How does a binder grip a surface made mostly of loops, where charged side chains and backbone groups lie among small nonpolar patches? Polar groups that give up water need new partners, while nonpolar ones need a close fit. This is the problem posed by a site on the bacterial NADH-quinone oxidoreductase subunit NuoE, and the binder here is a nanobody. All structures and binding effects are computed estimates, and none has been tested by experiment.

The target sequence is: MSVRRLDPIQPESFKFSAANMRWAKAQVKKYPKGKQASAVIPLLWRAQEQHDGWLPEPALRVVAEMLDMAPIRVYEVATFYTMFNLSPVGKNFVQLCGTTPCWLRGADDLKAVCRRVIGEQNQVTEDGMLSWLEVECLGACTNAPMVQINKDYFEDLTAENFEELLTDLREGRDVKPGPQNGRQFSCPEGGATTLLNATASSSAKRSTKSTAKAKPGRGGK

The starting nanobody is: EVQLVESGGGVVQPGGSLRLSCAASGFTFSEKRMEWVRQAPGKGPEWVSSIYPEGGSILYADSVKGRFTISRDNSKNTLYLQMNSLRPEDTALYYCARGVYFSGGKLYGKPDYSSQGTLVTVSS

Structure prediction before any mutation:
């Protein structure tokens, strides 16, 4: 059982922006009087978005007040659902499923990639681009291994394509959510799973030295 | 194209006050979290304060809490830092920044473009 803690550095207050307050009031109105607590997850999610991907403690209190809930009840929700971040996260926040179904499908290989490329859980890279956390529930993992990065799901991951994905994110390149095994559904020459092409041509003759690589210019350091 | 221009630094006695300004251009200032960062001679960058877009929150490093006040004027695309009760250890080059992260007492990420900063010297 993991115990999730609030960040040691907290603001004294939180307010929704005017636009988010209007949105939040509209969300509350979708529920019958006396049932407004059902809006707790949407309100926390919007507060997290406004706060660059994490929830400060005063935001929990603001949501509690808006929903006429005891603050401890909102705290329980924010600490229970791993979609809520209680400390600052990287620009790309990777949630890796560590449940038994995902673990049996090779999530440990993906965890090793995270440790090598990003570092320890909840650690933000020095460039601010990546952080990761092992979570216990992403739902049914029919396309495991999978990760959630911010709001997007990425599926059918291998250590290799996952490292490529993280590299693309760190470099600020666009990425496509969903299955990452697109090679299984296309072949280089037109059909799915064209093994003849891949095995024959790529391994036979290519020693990789014919392309001169530009080395970095010597910086004036 | 992002430009951040700091001003308002100078020399003051301990216990004095200064107000720093940061003029921003080249991005939608009202939608971005902004930071003050300082660097004392011979030391690495130190996070001072963050302010979220209008309606958000404000955070301070423990070393400045109660003495410094961050604010912003979105109509003028300007970030401010009011520094009161200044101490010799506040002597540093101060910059405003966008896109840095602070967690566990450490500054992460490189700020977006920033200019030369503004020097604050607190000495008797």
């Amino acid at each position: 059982m993991s115990v999730r803690r609030l960040d040691p550095i907290q603001p004294e207050s939180f307010k929704f922006s005017a636009a988010n307050m209007r949105w939040a009031k509209a969300q509350v109105k979708k529920y019958p009087k006396g049932k407004q607590a059902s809006a707790v997850i949407p309100l926390l999610w919007r507060a997290q978005e406004q706060h660059d991907g994490w929830l400060p403690e005063p935001a929990l209190r603001v949501v509690a007040e808006m929903l006429d809930m005891a603050p401890i009840r909102v705290y329980e929700v924010a600490t229970f659902y791993t979609m809520f971040n209680l400390s600052p996260v990287g620009k790309n926040f990777v949630q890796l499923c560590g449940t038994t179904p995902c673990w049996l499908r090779g999530a440990d290989d993906l965890k090793a990639v995270c440790r090598r490329v990003i570092g320890e859980q909840n650690q933000v890279t020095e460039d601010g681009m990546l952080s990761w956390l092992e979570v216990e529930c992403l739902g049914a993992c029919t396309n495991a291994p999978m990760v959630q990065i911010n709001k997007d799901y990425f599926e059918d991951l291998t250590a290799e394509n996952f490292e490529e994905l993280l590299t693309d994110l760190r470099e600020g390149r666009d990425v496509k959510p969903g299955p990452q095994n697109g090679r299984q559904f296309s072949c280089p020459e037109g059909g799915a799973t064209t093994l003849l092409n891949a095995t024959a041509s790529s391994s036979a003759k290519r020693s990789t030295k014919s392309t001169a690589k530009a080395k970095p210019g010597r910086g004036g350091k | 194209e992002v430009q951040l221009v700091e001003s308002g630094g100078g020399v003051v006695q301990p216990g004095g006050s200064l107000r720093l300004s940061c003029a921003a251009s080249g991005f939608t200032f009202s939608e971005k979290r902004m930071e003050w960062v300082r660097q004392a001679p011979g030391k690495g960058p130190e996070w001072v304060s963050s302010i979220y877009p209008e309606g958000g929150s404000i955070l301070y490093a423990d070393s400045v809490k109660g003495r410094f006040t961050i604010s912003r004027d979105n109509s003028k695309n300007t970030l401010y830092l009011q520094m009161n009760s200044l101490r010799p250890e506040d002597t540093a080059l101060y910059y405003c920044a966008r896109g840095v992260y602070f967690s566990g007492g450490k500054l992460y990420g490189k700020p977006d473009y920033s200019s030369q900063g503004t020097l604050v010297t607190v000495s008797s």

Residues are numbered sequentially along each chain, without an antibody numbering scheme. In the starting model, binder Arg33 forms a salt bridge with target Asp52, while binder Tyr52 rests against target His51 and Asp52 and hydrogen-bonds to Trp54. The binder's Trp47, Leu59 and Phe102 gather around target Ile9. Elsewhere, binder Tyr101 meets target Gly128, binder Ser103 meets target Pro88, and binder Tyr108 lies along target Val124 to Glu126. Each candidate is compared with the working design, the best one so far.

What happens when p.Leu59Val shortens a nonpolar side chain on the binder? Predicted affinity falls sharply, and the starting design stays. Leucine lies against target Ile9 and Pro11, whereas the valine candidate cannot be placed reliably on the target. Valine branches closer to the backbone and may lack the reach to cover this patch.

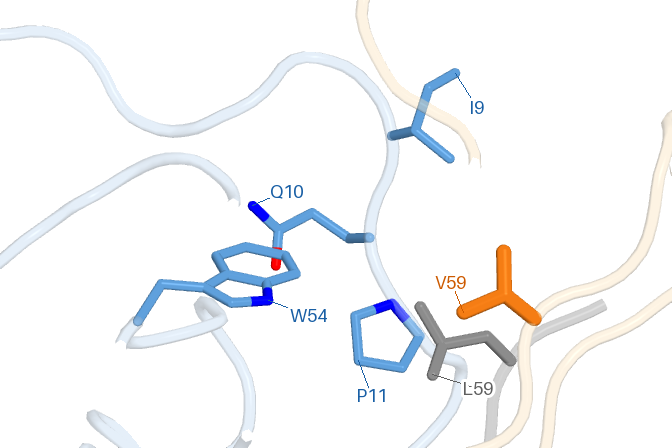
The change p.Leu59Val is shown with the old side chain gray, the new one orange, and target Ile9, Gln10, Pro11 and Trp54 blue. Only one of the repeated predictions is pictured each time, with dashes for its possible hydrogen bonds; the text follows the consensus of the predictions, so the two can differ.

How does p.Ser103Arg fare, placing a long, positive side chain in the binder's third binding loop? The modelled interface improves greatly, and this becomes the working design. Serine contacts only target Pro88; arginine keeps that contact, adds Ser87 and hydrogen-bonds to the backbone of Asn122. Its long stem can lie along a loop while its tip donates a hydrogen bond, which plausibly explains the gain. Meanwhile, the backbone of binder Gly104 gains a hydrogen bond to target Asp7, and binder Phe102 loses its packing against target Ile9.

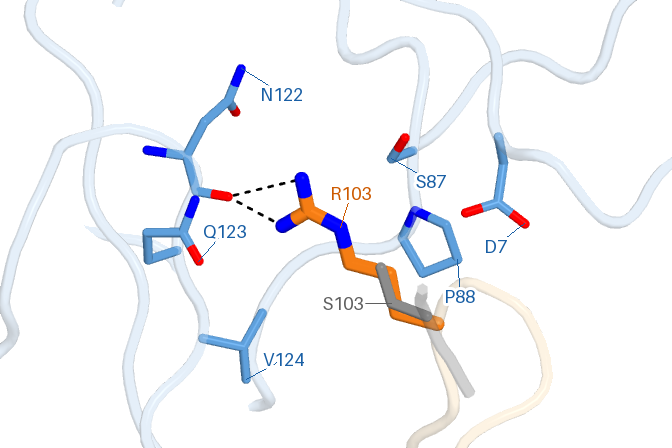
Target Asp7, Ser87, Pro88, Asn122 and Val124 are drawn around p.Ser103Arg.

What follows from p.Tyr52Thr, which keeps a hydroxyl but removes the ring? The predicted effect is strongly negative, so tyrosine stays. Tyrosine engages target His51, Asp52 and Trp54, but with threonine no dependable bound arrangement emerges. A hydroxyl on so short a side chain probably cannot replace the ring's surface and reach.

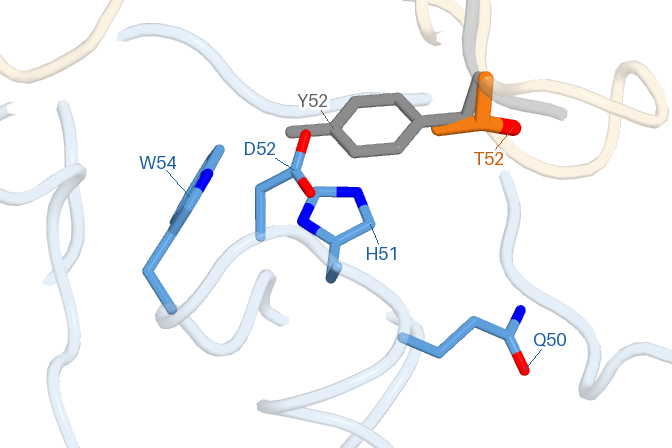
The p.Tyr52Thr candidate is overlaid on the earlier design's pose, beside target His51, Asp52 and Trp54.

Does removing a negative charge from the same binder loop, through p.Glu54Ser, matter? Predicted binding is greatly reduced, and the change is dropped. Glutamate sits against target Ser17, while serine only grazes Ser17 and Gln50. Other contacts shift too: the binder regains Phe102's packing with target Ile9 and adds a hydrogen bond to the target's Pro88 backbone, but loses contacts with target Asp7, Lys91 and Glu126. Glutamate's length may help seat the whole binder.

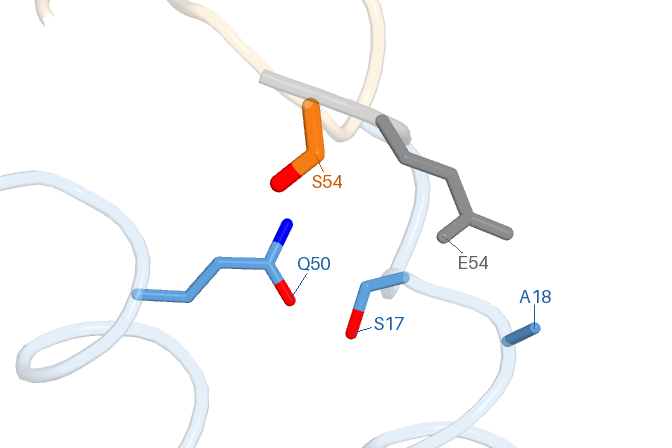
The change p.Glu54Ser appears with target Ser17, Ala18 and Gln50.

What does p.Gly109Tyr do by adding a ring where the binder has no side chain? The modelled interface deteriorates severely, so glycine remains. Its backbone hydrogen-bonds to that of target Glu126, whereas tyrosine loses this bond and merely brushes Glu126 and Asp127. Binder Tyr101 also trades target Lys91 for Pro88 and Val89. Glycine's small size or flexibility probably lets the two backbones meet.

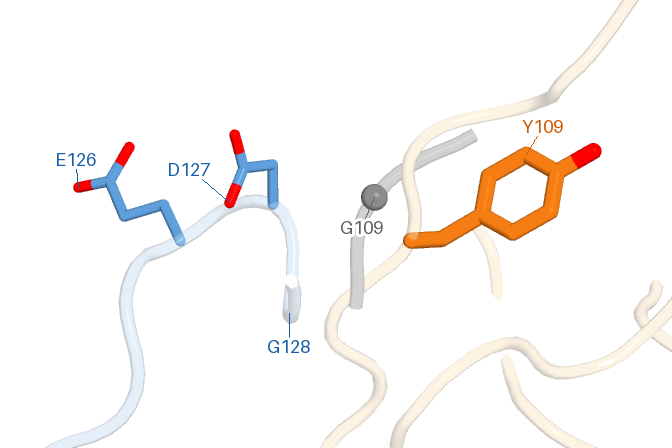
Target Glu126, Asp127 and Gly128 accompany p.Gly109Tyr.

And if p.Tyr101Ile exchanges a binder ring for a branched hydrocarbon? Predicted affinity rises, and Ile101 joins Arg103 in the working design. Tyrosine, by this stage, contacts target Gly90 and Lys91; isoleucine settles against Gly90 and Gly128. Glycines leave the backbone accessible, which may suit a more compact nonpolar group. Binder Arg103 also gains a hydrogen bond to the backbone of target Pro88, so the benefit may be partly indirect. It comes despite binder Gly104 losing target Asp7 and binder Tyr108 losing target Glu126.

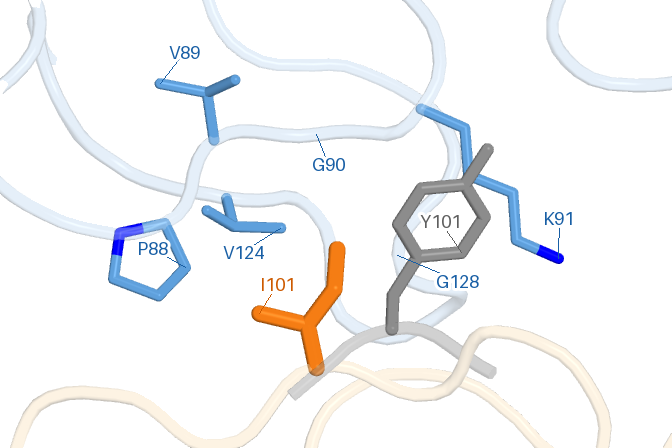
The change p.Tyr101Ile is drawn among target Pro88, Gly90, Lys91 and Gly128.

What is the effect of p.Tyr108Phe, which removes only a hydroxyl? Predicted binding is essentially unchanged, and the working design keeps tyrosine. Both rings rest on target Val124, suggesting that the hydroxyl contributes little.

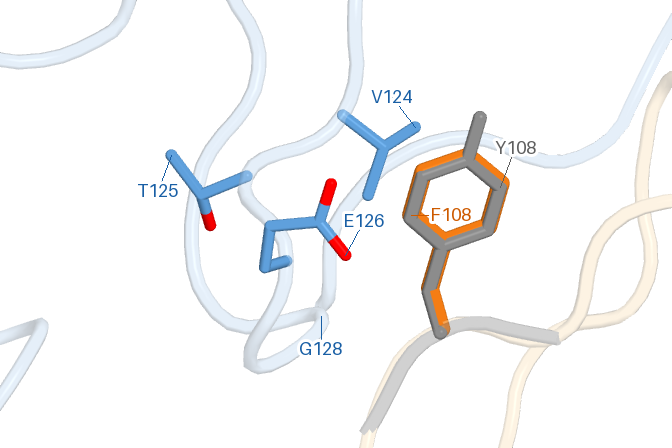
Target Val124, Thr125, Glu126 and Gly128 frame p.Tyr108Phe.

How does the same binder position respond to an acid, with p.Tyr108Glu? The change is predicted to weaken binding greatly and is set aside. Glutamate still contacts target Val124, but binder Lys106 loses its salt bridge to target Glu126, and binder Ile101 leaves both target glycines. New links from binder Gly104 to target Asp7 and from binder Asp112 to target Lys91 do not compensate. A likely cause is repulsion from the target's acidic Glu126 and Asp127.

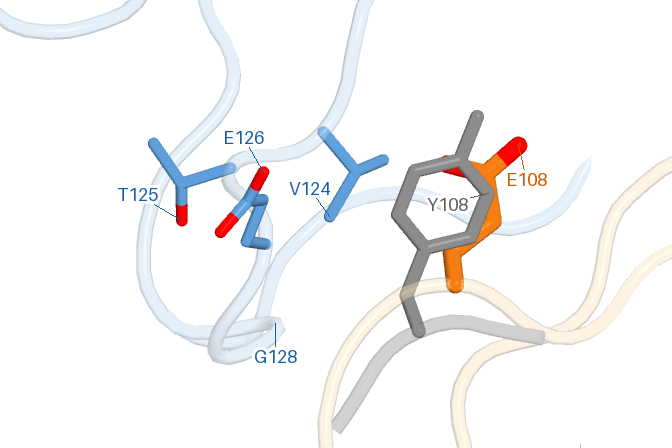
The change p.Tyr108Glu is shown near target Val124, Thr125 and Glu126.

What about p.Tyr52Ser, which puts a small polar residue opposite target His51? Predicted affinity falls steeply, and tyrosine is retained. The model finds no trustworthy placement for this candidate, so its contacts cannot be read. As with threonine, a hydroxyl alone seems unable to replace tyrosine's hold on target His51, Asp52 and Trp54.

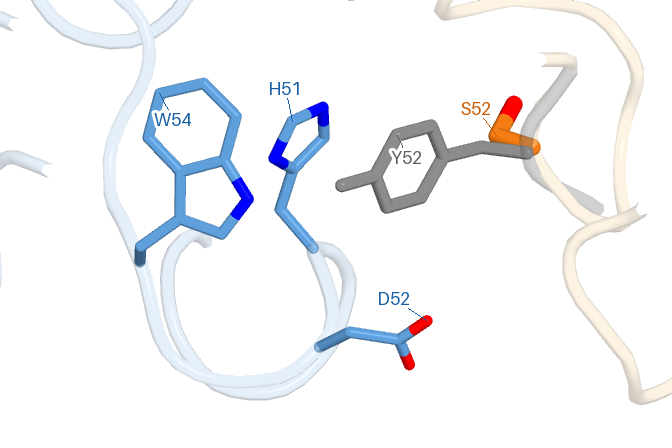
The p.Tyr52Ser candidate is superimposed on the earlier design's pose, with target His51, Asp52 and Trp54.

What comes of swapping one positive binder residue for another in p.Arg33Lys? The predicted effect is negative, so arginine stays. Both form a salt bridge with target Asp52, and the contacts therefore leave the difference unexplained. Arginine's broad, flat tip may pair with the carboxylate in a better geometry.

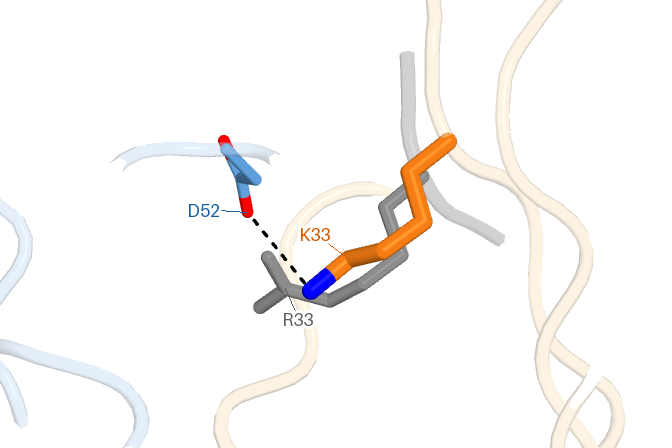
Target Asp52 is drawn beside p.Arg33Lys.

How does a sizeable nonpolar side chain perform in p.Tyr52Leu? Predicted binding is reduced, and the candidate is passed over. Leucine keeps the contact with target His51 but gives up the packing with Asp52 and the hydrogen bond to Trp54. The loss is milder than with threonine or serine, suggesting that bulk does part of tyrosine's job, with its ring shape and distant hydroxyl supplying the rest.

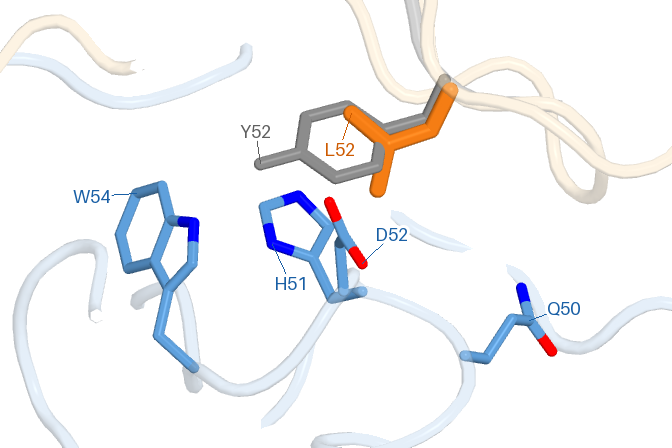
The change p.Tyr52Leu appears with target Gln50, His51, Asp52 and Trp54.

Where does p.Tyr108Ser lead, with a small, uncharged side chain facing target Val124? The modelled interface deteriorates, leaving the working design as it is. Tyrosine packs against Val124, whereas serine only skims the target stretch from Val124 to Gly128. The binder gains a hydrogen bond to target Asp7, but loses the salt bridge to Glu126, the packing with Gly90 and the hydrogen bond to Pro88. Taken with the phenylalanine and glutamate results, this suggests that a ring here steadies the surrounding binder loop.

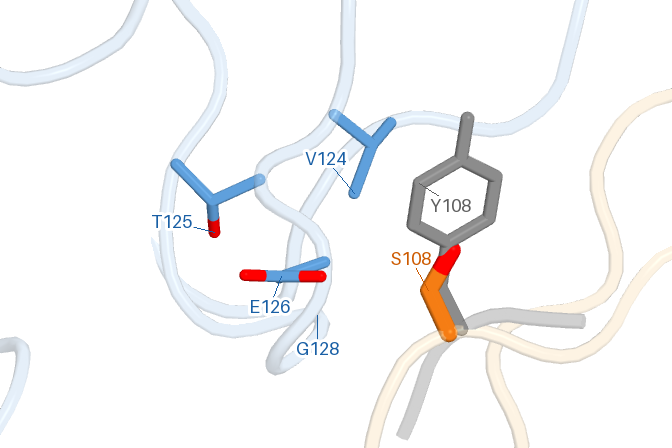
Target Val124, Thr125, Glu126 and Gly128 are shown around p.Tyr108Ser.

What happens when p.Phe102Thr replaces another ring in that loop? Predicted binding stays about the same, and the change is not carried forward. In the working design, phenylalanine makes only glancing contact with target Ile9 and Pro88, and threonine just brushes Pro88, so there is probably little to lose. Elsewhere, the binder picks up contacts with target Asp7 and Glu126 and drops one with Gly90.

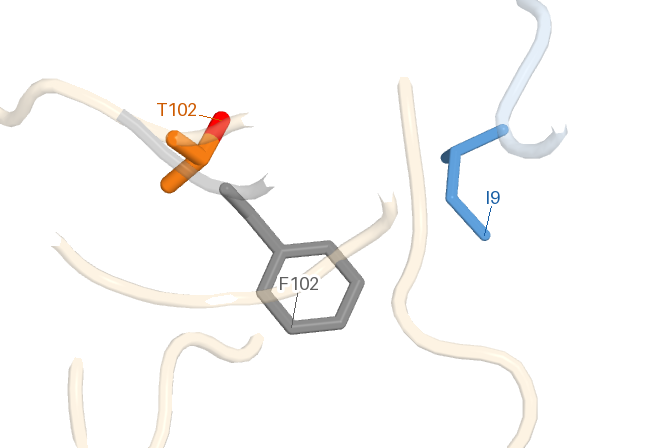
The change p.Phe102Thr is drawn with target Ile9.

Does p.Asp112Trp, turning a small acid on the binder into a large aromatic residue, make a difference? The predicted effect is roughly neutral, and aspartate remains. Neither side chain keeps a consistent contact with the target, which probably explains why so different a residue is tolerated.

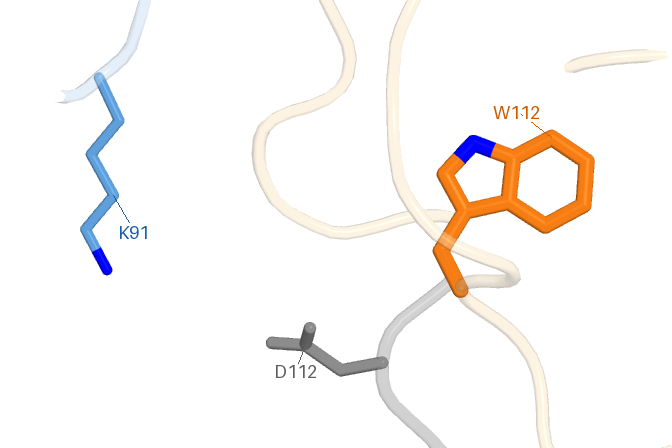
Target Lys91 is shown with p.Asp112Trp.

What results when p.Arg103Ile offers the target's loops a purely nonpolar side chain? The change is predicted to weaken binding, so arginine is kept. Isoleucine contacts target Pro88 and Val124, but loses Ser87 and cannot make arginine's hydrogen bonds to the backbones of Pro88 and Asn122. Since serine also ranks below arginine, this position appears to reward length and hydrogen bonding together.

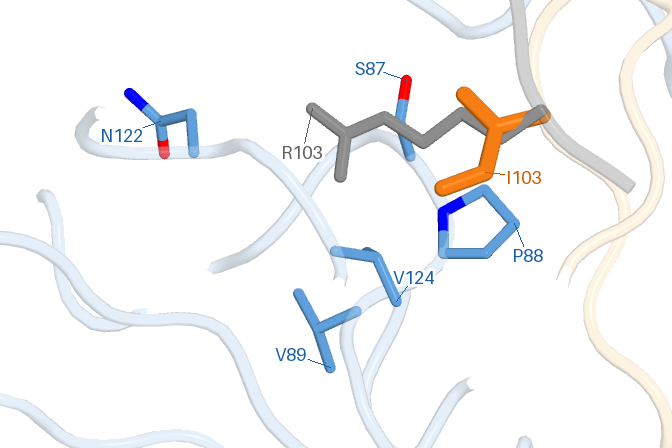
The change p.Arg103Ile appears among target Ser87, Pro88, Asn122 and Val124.

The best design overall carries p.Tyr101Ile/p.Ser103Arg. Its predicted binding is greatly improved over the start, and its interface is modelled with confidence.

Its sequence is: EVQLVESGGGVVQPGGSLRLSCAASGFTFSEKRMEWVRQAPGKGPEWVSSIYPEGGSILYADSVKGRFTISRDNSKNTLYLQMNSLRPEDTALYYCARGVIFRGGKLYGKPDYSSQGTLVTVSS

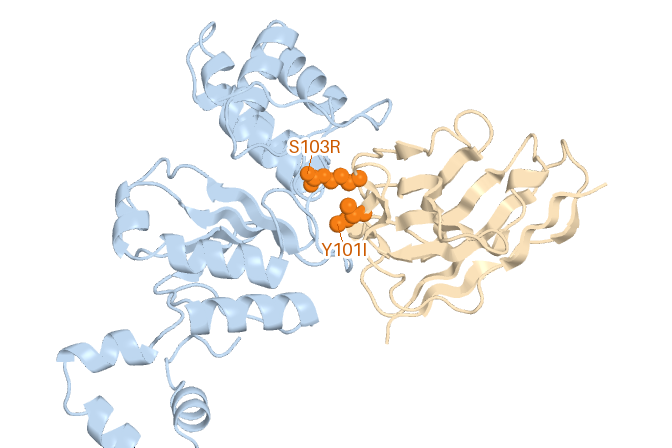
The whole final complex is shown with the target pale blue, the binder pale orange, and the side chains from p.Tyr101Ile/p.Ser103Arg as orange spheres.

For this target, the predictions favor a binder that engages the loop backbones. That means a long hydrogen-bond donor, arginine, at binder position 103 to reach target Pro88 and Asn122, a compact nonpolar isoleucine at 101 against target Gly90 and Gly128, and glycine at 109 to pair with the backbone of target Glu126. An aromatic ring at binder position 108, tyrosine or phenylalanine, covers target Val124. Across the rest of the site, they favor binder Tyr52 against target His51, Asp52 and Trp54, binder Arg33 paired with target Asp52, binder Glu54 at target Ser17, and binder Leu59 over target Ile9 and Pro11.

The predictions argue against shrinking binder positions 52, 54 or 59, substituting lysine at 33, removing the polar tip at 103, adding bulk at 109, or placing a small or, especially, an acidic residue at 108. Binder positions 102 and 112, which make little contact, tolerate the one replacement tried at each.